# Reading the interface between a minibinder and the arginine repressor

The target is the arginine repressor from Gammaproteobacteria: MDNRDVVSGHRKLALLQLLQQDPDYSINDTLLQQLLAAQGHGVSIAVVRADMAWLEQLSLLSISYLPGCYVAVLRSEGLDVASGISVVPGIARPRPV

The starting design is a 77-residue minibinder: SIKEIIKSVKDLKIMPKQLIKYLKVILKTLEEIAESGENYEKKKQFVKDLAKGAAEDGEEYVRQLKKLKELIEEVFN

Here is the predicted structure of the unmutated complex.
Amino acid sequence: MDNRDVVSGHRKLALLQLLQQDPDYSINDTLLQQLLAAQGHGVSIAVVRADMAWLEQLSLLSISYLPGCYVAVLRSEGLDVASGISVVPGIARPRPV
Amino acid sequence: SIKEIIKSVKDLKIMPKQLIKYLKVILKTLEEIAESGENYEKKKQFVKDLAKGAAEDGEEYVRQLKKLKELIEEVFN
Repeated sequence: MDNRDVVSGHRKLALLQLLQQDPDYSINDTLLQQLLAAQGHGVSIAVVRADMAWLEQLSLLSISYLPGCYVAVLRSEGLDVASGISVVPGIARPRPV
Repeated sequence: SIKEIIKSVKDLKIMPKQLIKYLKVILKTLEEIAESGENYEKKKQFVKDLAKGAAEDGEEYVRQLKKLKELIEEVFN
């Protein structure tokens, strides 16, 4: 297991949890980048978009393509992962309650 | 076409919700600064970056509204 894989797994969990905490379960890529950076995940917008695409391929979120931004929208499957109900390889498990 | 207008309106209904999220985070961060000076320089930069993102997204929103106006005028001539 690569250290980059561990860090990436925690960033993907953080992304899902940011969406979980949002009242609309949706946040655009630019704001996600800033929120992730505030949590110690300072990455380029390209990496944020790659994470979004990867998570969308797993049906954990969907992407709304708007002029000027990409909006991540949490799906129920992604909510289960964010809360720890489901476990997905490549995504960190949330801490015990 | 009317279908294009409908698509544009649907997109433009979503964009203000995203803009509001920037303001919510800015407000929360400013309240944290006012309550405590902890991490002041980091929080100051964070607010600046959020304001820039909000302004850029807001400019795009205005551009899209202007395009919607032109599209409606073209279709309903």

The target site includes an acidic loop (D22, D24), a strand (S26 to N28), a helix (T30 to A38) and a strand-and-loop patch (Y65 to V71). The binder meets it with two helices. All structures and outcomes here are computed predictions, untested by experiment. Each mutant is made from the best binder so far, called the parent.

## The acidic loop and neighboring strand

Problem: Binder K21 forms salt bridges with target D22 and D24 and a hydrogen bond to the backbone of target S26. What does K21R do?

Solution: It is predicted to impair binding severely, and the model cannot place the binder with confidence. Arginine keeps the charge, so the site may depend on the reach and compact tip of lysine.

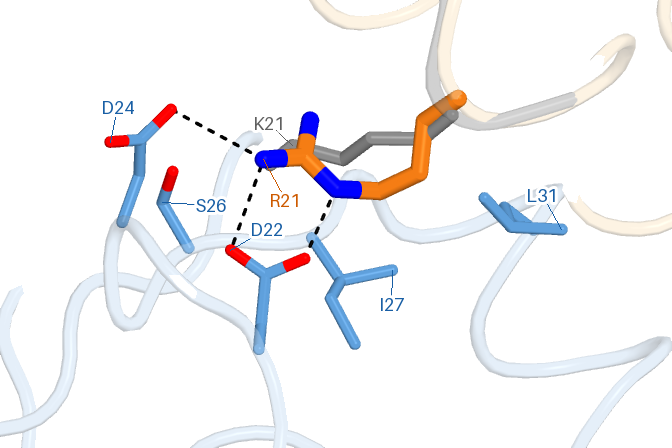
K21R near target D22, D24 and S26, with the old side chain gray, the new one orange and target residues blue. Dashes in these pictures mark polar contacts in a single prediction; the text follows the consensus of the predictions, so the two can differ.

Problem: Next to K21, binder Y22 hydrogen-bonds to target N28 and rests against target L31. How does K21Q/Y22T fare?

Solution: This mutant scores far below the parent, with no reliable bound arrangement. Glutamine cannot form salt bridges and threonine lacks tyrosine's reach, but we cannot apportion the damage.

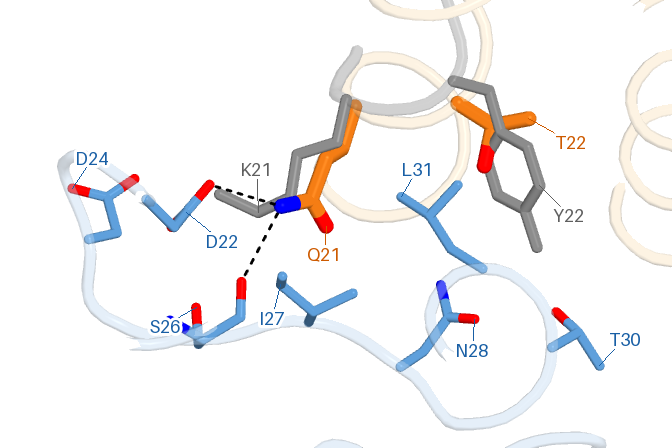
K21Q/Y22T with target D22, D24, N28 and L31.

Problem: Binder Q18 lies against target I27, N28 and V71, hydrogen-bonding to both the backbone and side chain of N28. What follows from Q18R/K21R?

Solution: The predicted effect is strongly negative, and the binder's placement is again uncertain. K21R already does this alone, so we learn little about R18. The starting design remains the parent.

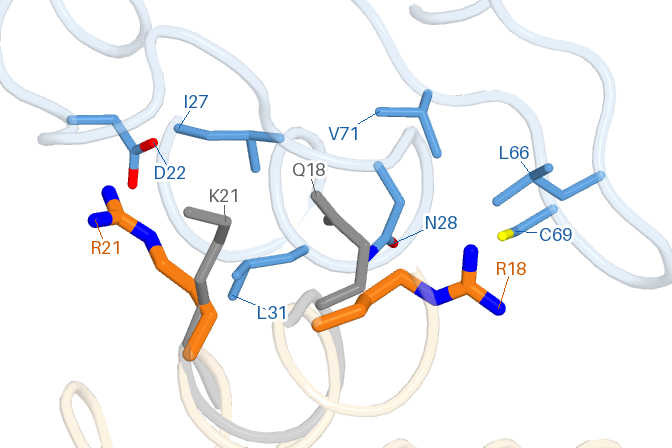
Q18R/K21R laid onto the parent's pose, near target D22, I27, N28 and V71.

## Around the target helix

Problem: The ring of binder F46 sits against target Q34 and A38. What happens with F46S?

Solution: The mutant is expected to be a weaker binder. Serine only grazes target Q34 and loses A38, although binder K21 gains contact with target L31. A large nonpolar side chain probably covers this stretch of helix better.

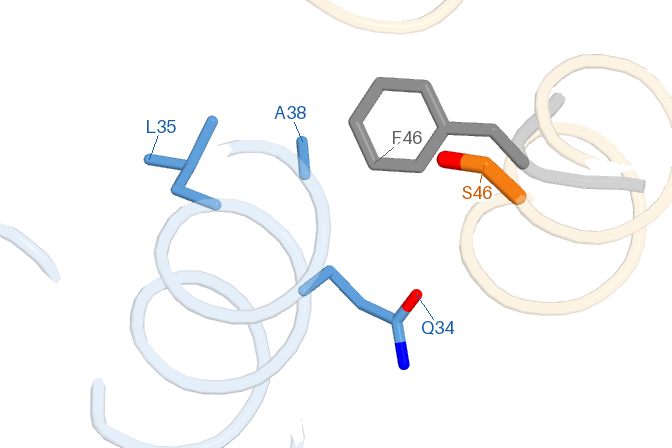
F46S facing target Q34, L35 and A38.

Problem: Binder D49 brushes target Q34, while binder Q64 leans on target P67. Where does D49Q/Q64M land?

Solution: It scores level with the parent and is not kept. Q49 settles against target Q34, M64 still meets target P67, and binder M15 gains target C69. Added contact need not improve the prediction.

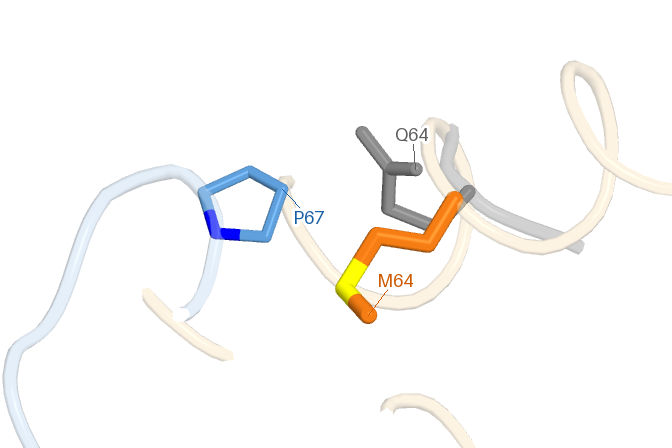
Q64M beside target P67.

Problem: Binder G53 has no lasting target contact and lies one turn from D49, which skims target Q34. What about D49E/G53S?

Solution: The pair is predicted to improve binding, and this mutant becomes the parent. S53 hydrogen-bonds to target Q34, which E49 still only skims. The new hydroxyl is the likelier cause, though neither mutation is tested alone.

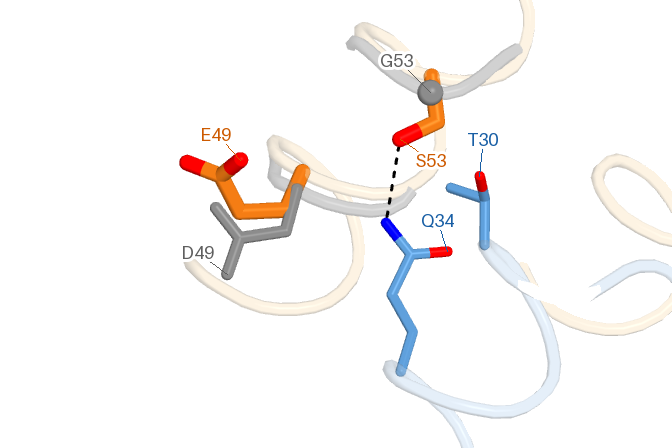
D49E/G53S with target T30 and Q34.

Problem: Binder K24 lightly touches target P23, and binder S53 now bonds to target Q34. How does K24A/S53G compare?

Solution: It scores below the parent. Neither new residue keeps a steady contact. This supports a role for the serine's hydrogen bond, but glycine's flexibility within a helix or the loss of K24 could also contribute.

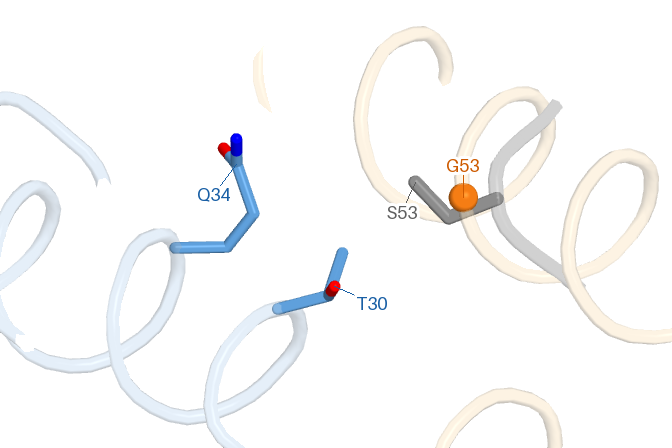
S53G with target T30 and Q34.

## The proline loop and nearby strands

Problem: Binder E60 rests on target P67. What comes of reversing its charge with E60K?

Solution: The mutation is predicted to weaken binding. K60 instead contacts target G68 and hydrogen-bonds to its backbone, while binder D11 loses its own contact with target P67. The new bond may not repay the lost packing around the proline.

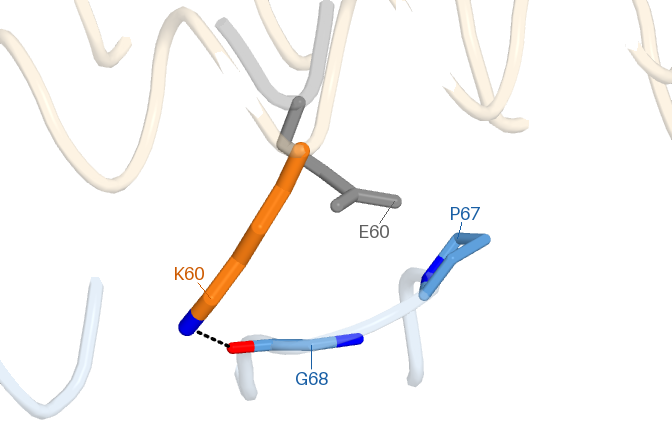
E60K beside target P67 and G68.

Problem: Binder Q18 bonds to target N28 and touches target I27 and V71. What does the similarly shaped Q18E do?

Solution: The predicted effect is negative. E18 keeps the bonds to N28 and the contact with V71 but loses I27, and binder K21 adds a hydrogen bond to target S26. A plausible cost is stripping water from a charged group where a neutral amide used to sit.

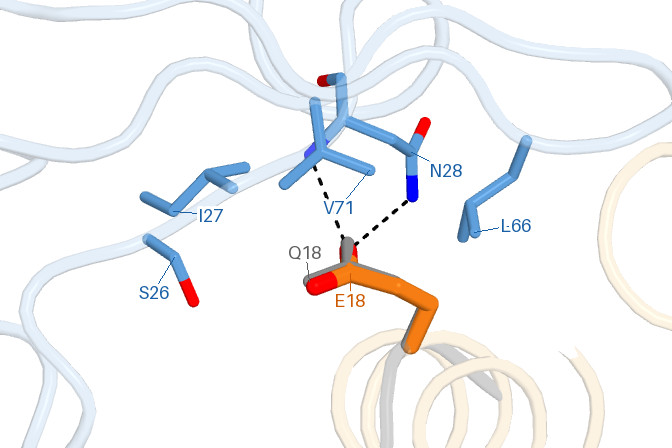
Q18E among target S26, I27, N28 and V71.

## The binder's second helix and connecting loop

Problem: Binder K42, early in the second helix, has no steady partner on the target. What is the effect of K42R?

Solution: Predicted binding is about the same, and the parent stays. Arginine finds no partner either, which may explain why this swap is tolerated here but not at position 21.

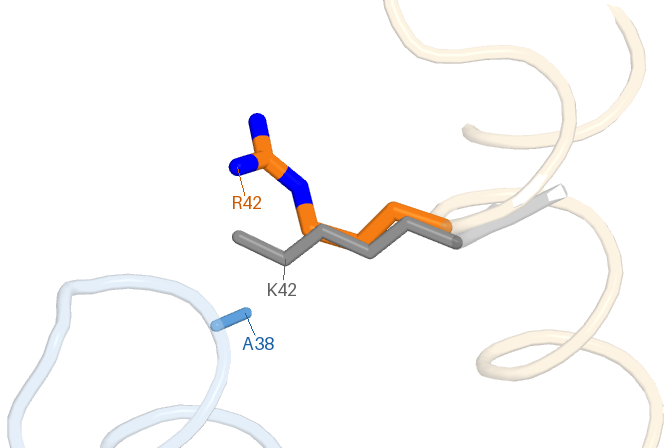
K42R with target A38.

Problem: Binder K48, further along, also makes no regular target contact. How does K48Q fare?

Solution: It scores alongside the parent and is set aside. Glutamine stays clear of the target, so this charge appears dispensable.

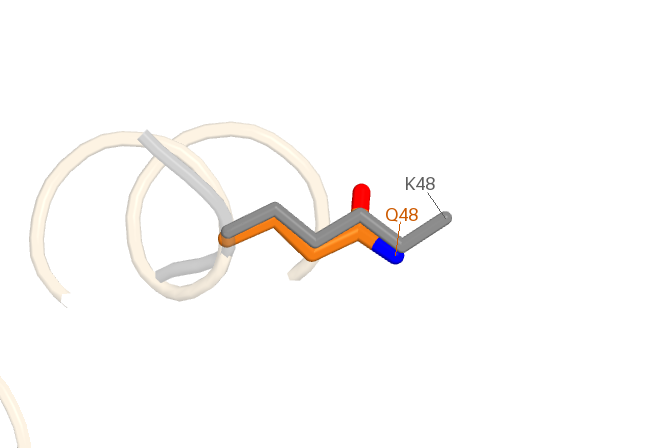
K48Q, with no target residue close enough to draw.

Problem: Binder V75 lies near the chain's end, away from the target. What does V75A bring?

Solution: The predicted effect is neutral, and valine stays. Alanine is equally remote. Binder M15 gains contact with target L66, without evident benefit.

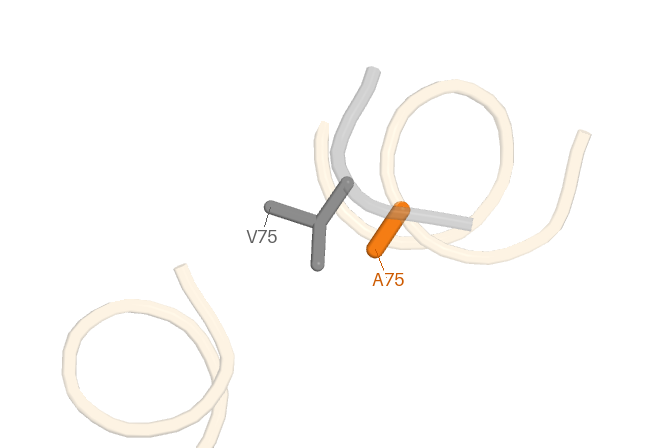
V75A, with no target residue nearby.

Problem: Binder N39 sits in the connecting loop, out of contact with the target. What happens with N39G?

Solution: Expected binding hardly moves, so the parent is retained. Glycine makes no contact, and the loop seems to tolerate its flexibility.

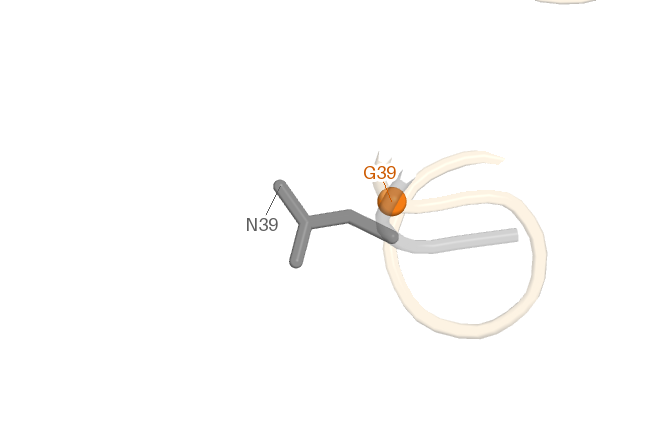
N39G, with no target residue in view.

## In and around the L66 and P67 patch

Problem: In the parent, binder M15 lies against target P67. What should we expect of M15D?

Solution: This mutant is expected to be a much weaker binder. D15 touches target L66 instead, while binder D11 loses target L66 and P67, and binder I14 loses L66. A new bond from binder Q18 to the target S26 backbone does not compensate. A short, charged side chain probably disrupts packing across this nonpolar patch.

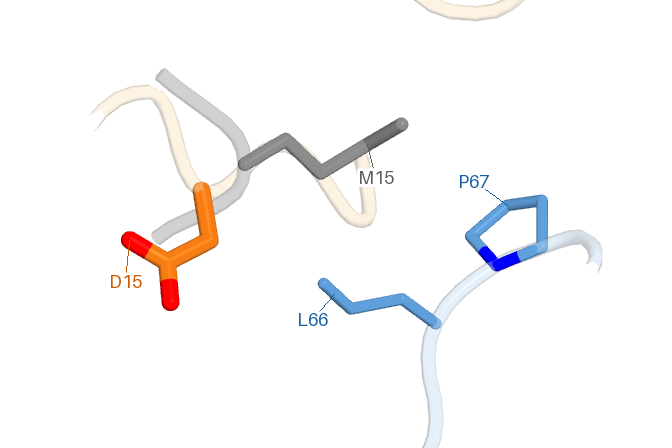
M15D facing target L66 and P67.

Problem: Binder Q64 also touches target P67. How does Q64E compare with the parent?

Solution: It scores about the same and is not adopted. Glutamate keeps the proline contact, as methionine does, suggesting that this position accepts varied chemistry.

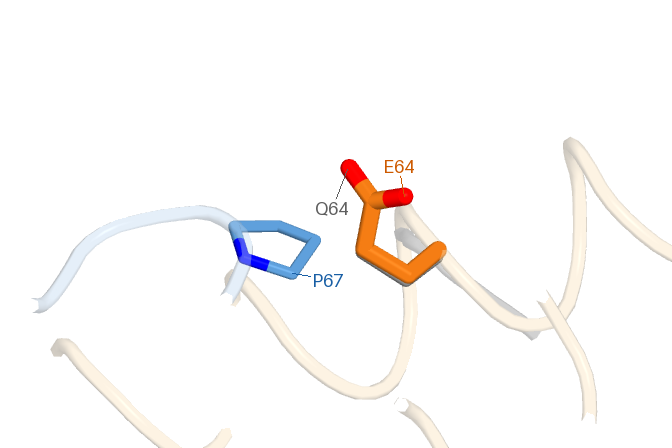
Q64E beside target P67.

Problem: Binder Q18 combines hydrogen bonds to target N28 with packing against target I27 and V71. What does the nonpolar Q18I do?

Solution: It is predicted to impair binding. Isoleucine touches only N28 and cannot make those bonds, and binder D11 loses target P67. Together with Q18E, this suggests a preference for a side chain that is polar but neutral.

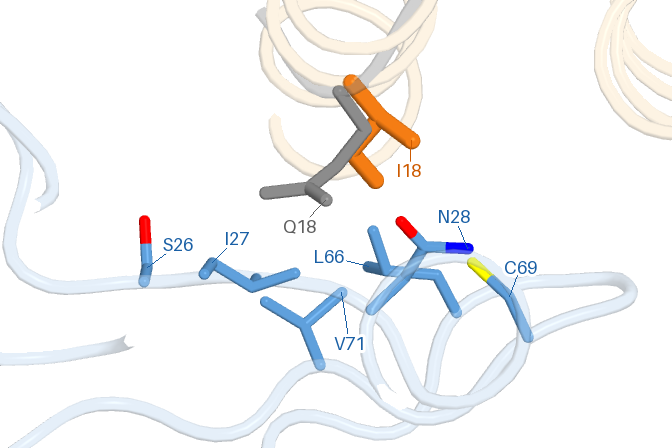
Q18I among target I27, N28 and V71.

Problem: Binder D57, in the second helix, holds no steady target contact. What follows from D57L?

Solution: The mutation is predicted to strengthen binding and is carried forward. Leucine just brushes target P67 and C69, while binder K21 gains packing against target S26 and binder Y22 against target N28. Replacing a charge beside the nonpolar patch may help, as may leucine's preference for helices. Its light contacts alone hardly explain the gain.

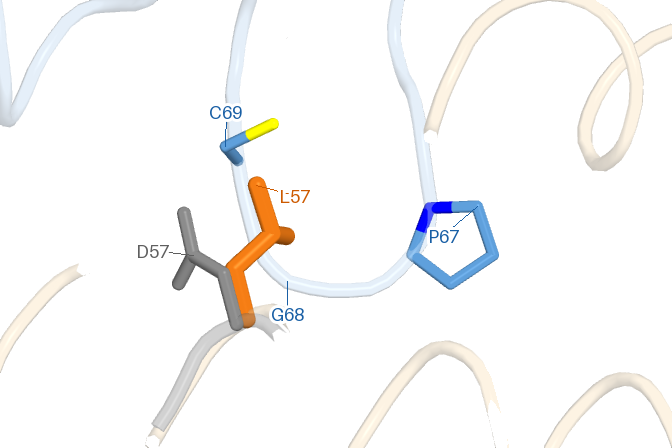
D57L near target P67, G68 and C69.

Problem: Back in the connecting loop, binder G37 has no target partner. Where does G37S land?

Solution: It scores about even with the new parent and is not kept. Serine likewise makes no lasting contact.

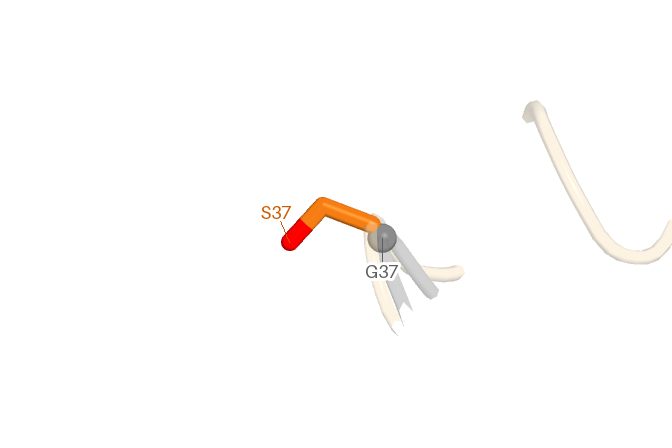
G37S, with no target residue close enough to draw.

## What this target wants

The best design carries D49E/G53S/D57L and is expected to be a much stronger binder than the starting design: SIKEIIKSVKDLKIMPKQLIKYLKVILKTLEEIAESGENYEKKKQFVKELAKSAAELGEEYVRQLKKLKELIEEVFN

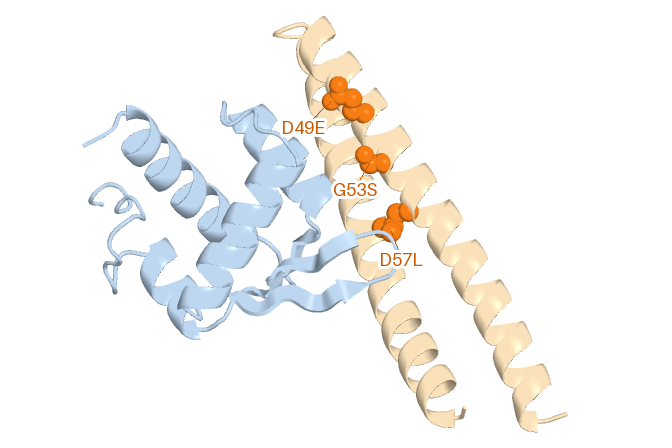
The final complex, with the target pale blue, the binder pale orange and side chains that differ from the start as orange spheres.

On the binder's first helix, the predictions favor lysine at 21 for target D22, D24 and S26, and a neutral amide at 18 for target N28. They favor nonpolar M15 over aspartate at the target's L66 and P67 patch, which binder D11 and I14 also cover. Binder Y22 and V25 meet target L31 and L35, though their separate contributions are untested.

On the second helix, they favor a bulky F46 against target Q34 and A38, leucine over aspartate at 57, and glutamate over lysine at 60. The hydroxyl of S53 bonds to target Q34, as does the backbone of E49 in the final design, and the gain from those two mutations belongs to the pair.

The changes to avoid are arginine at 21, glutamate or isoleucine at 18, an acid at 15, a small polar residue at 46 and charge reversal at 60. Binder positions 37, 39, 42, 48, 64 and 75 accept the mutations tried, with little change in predicted binding.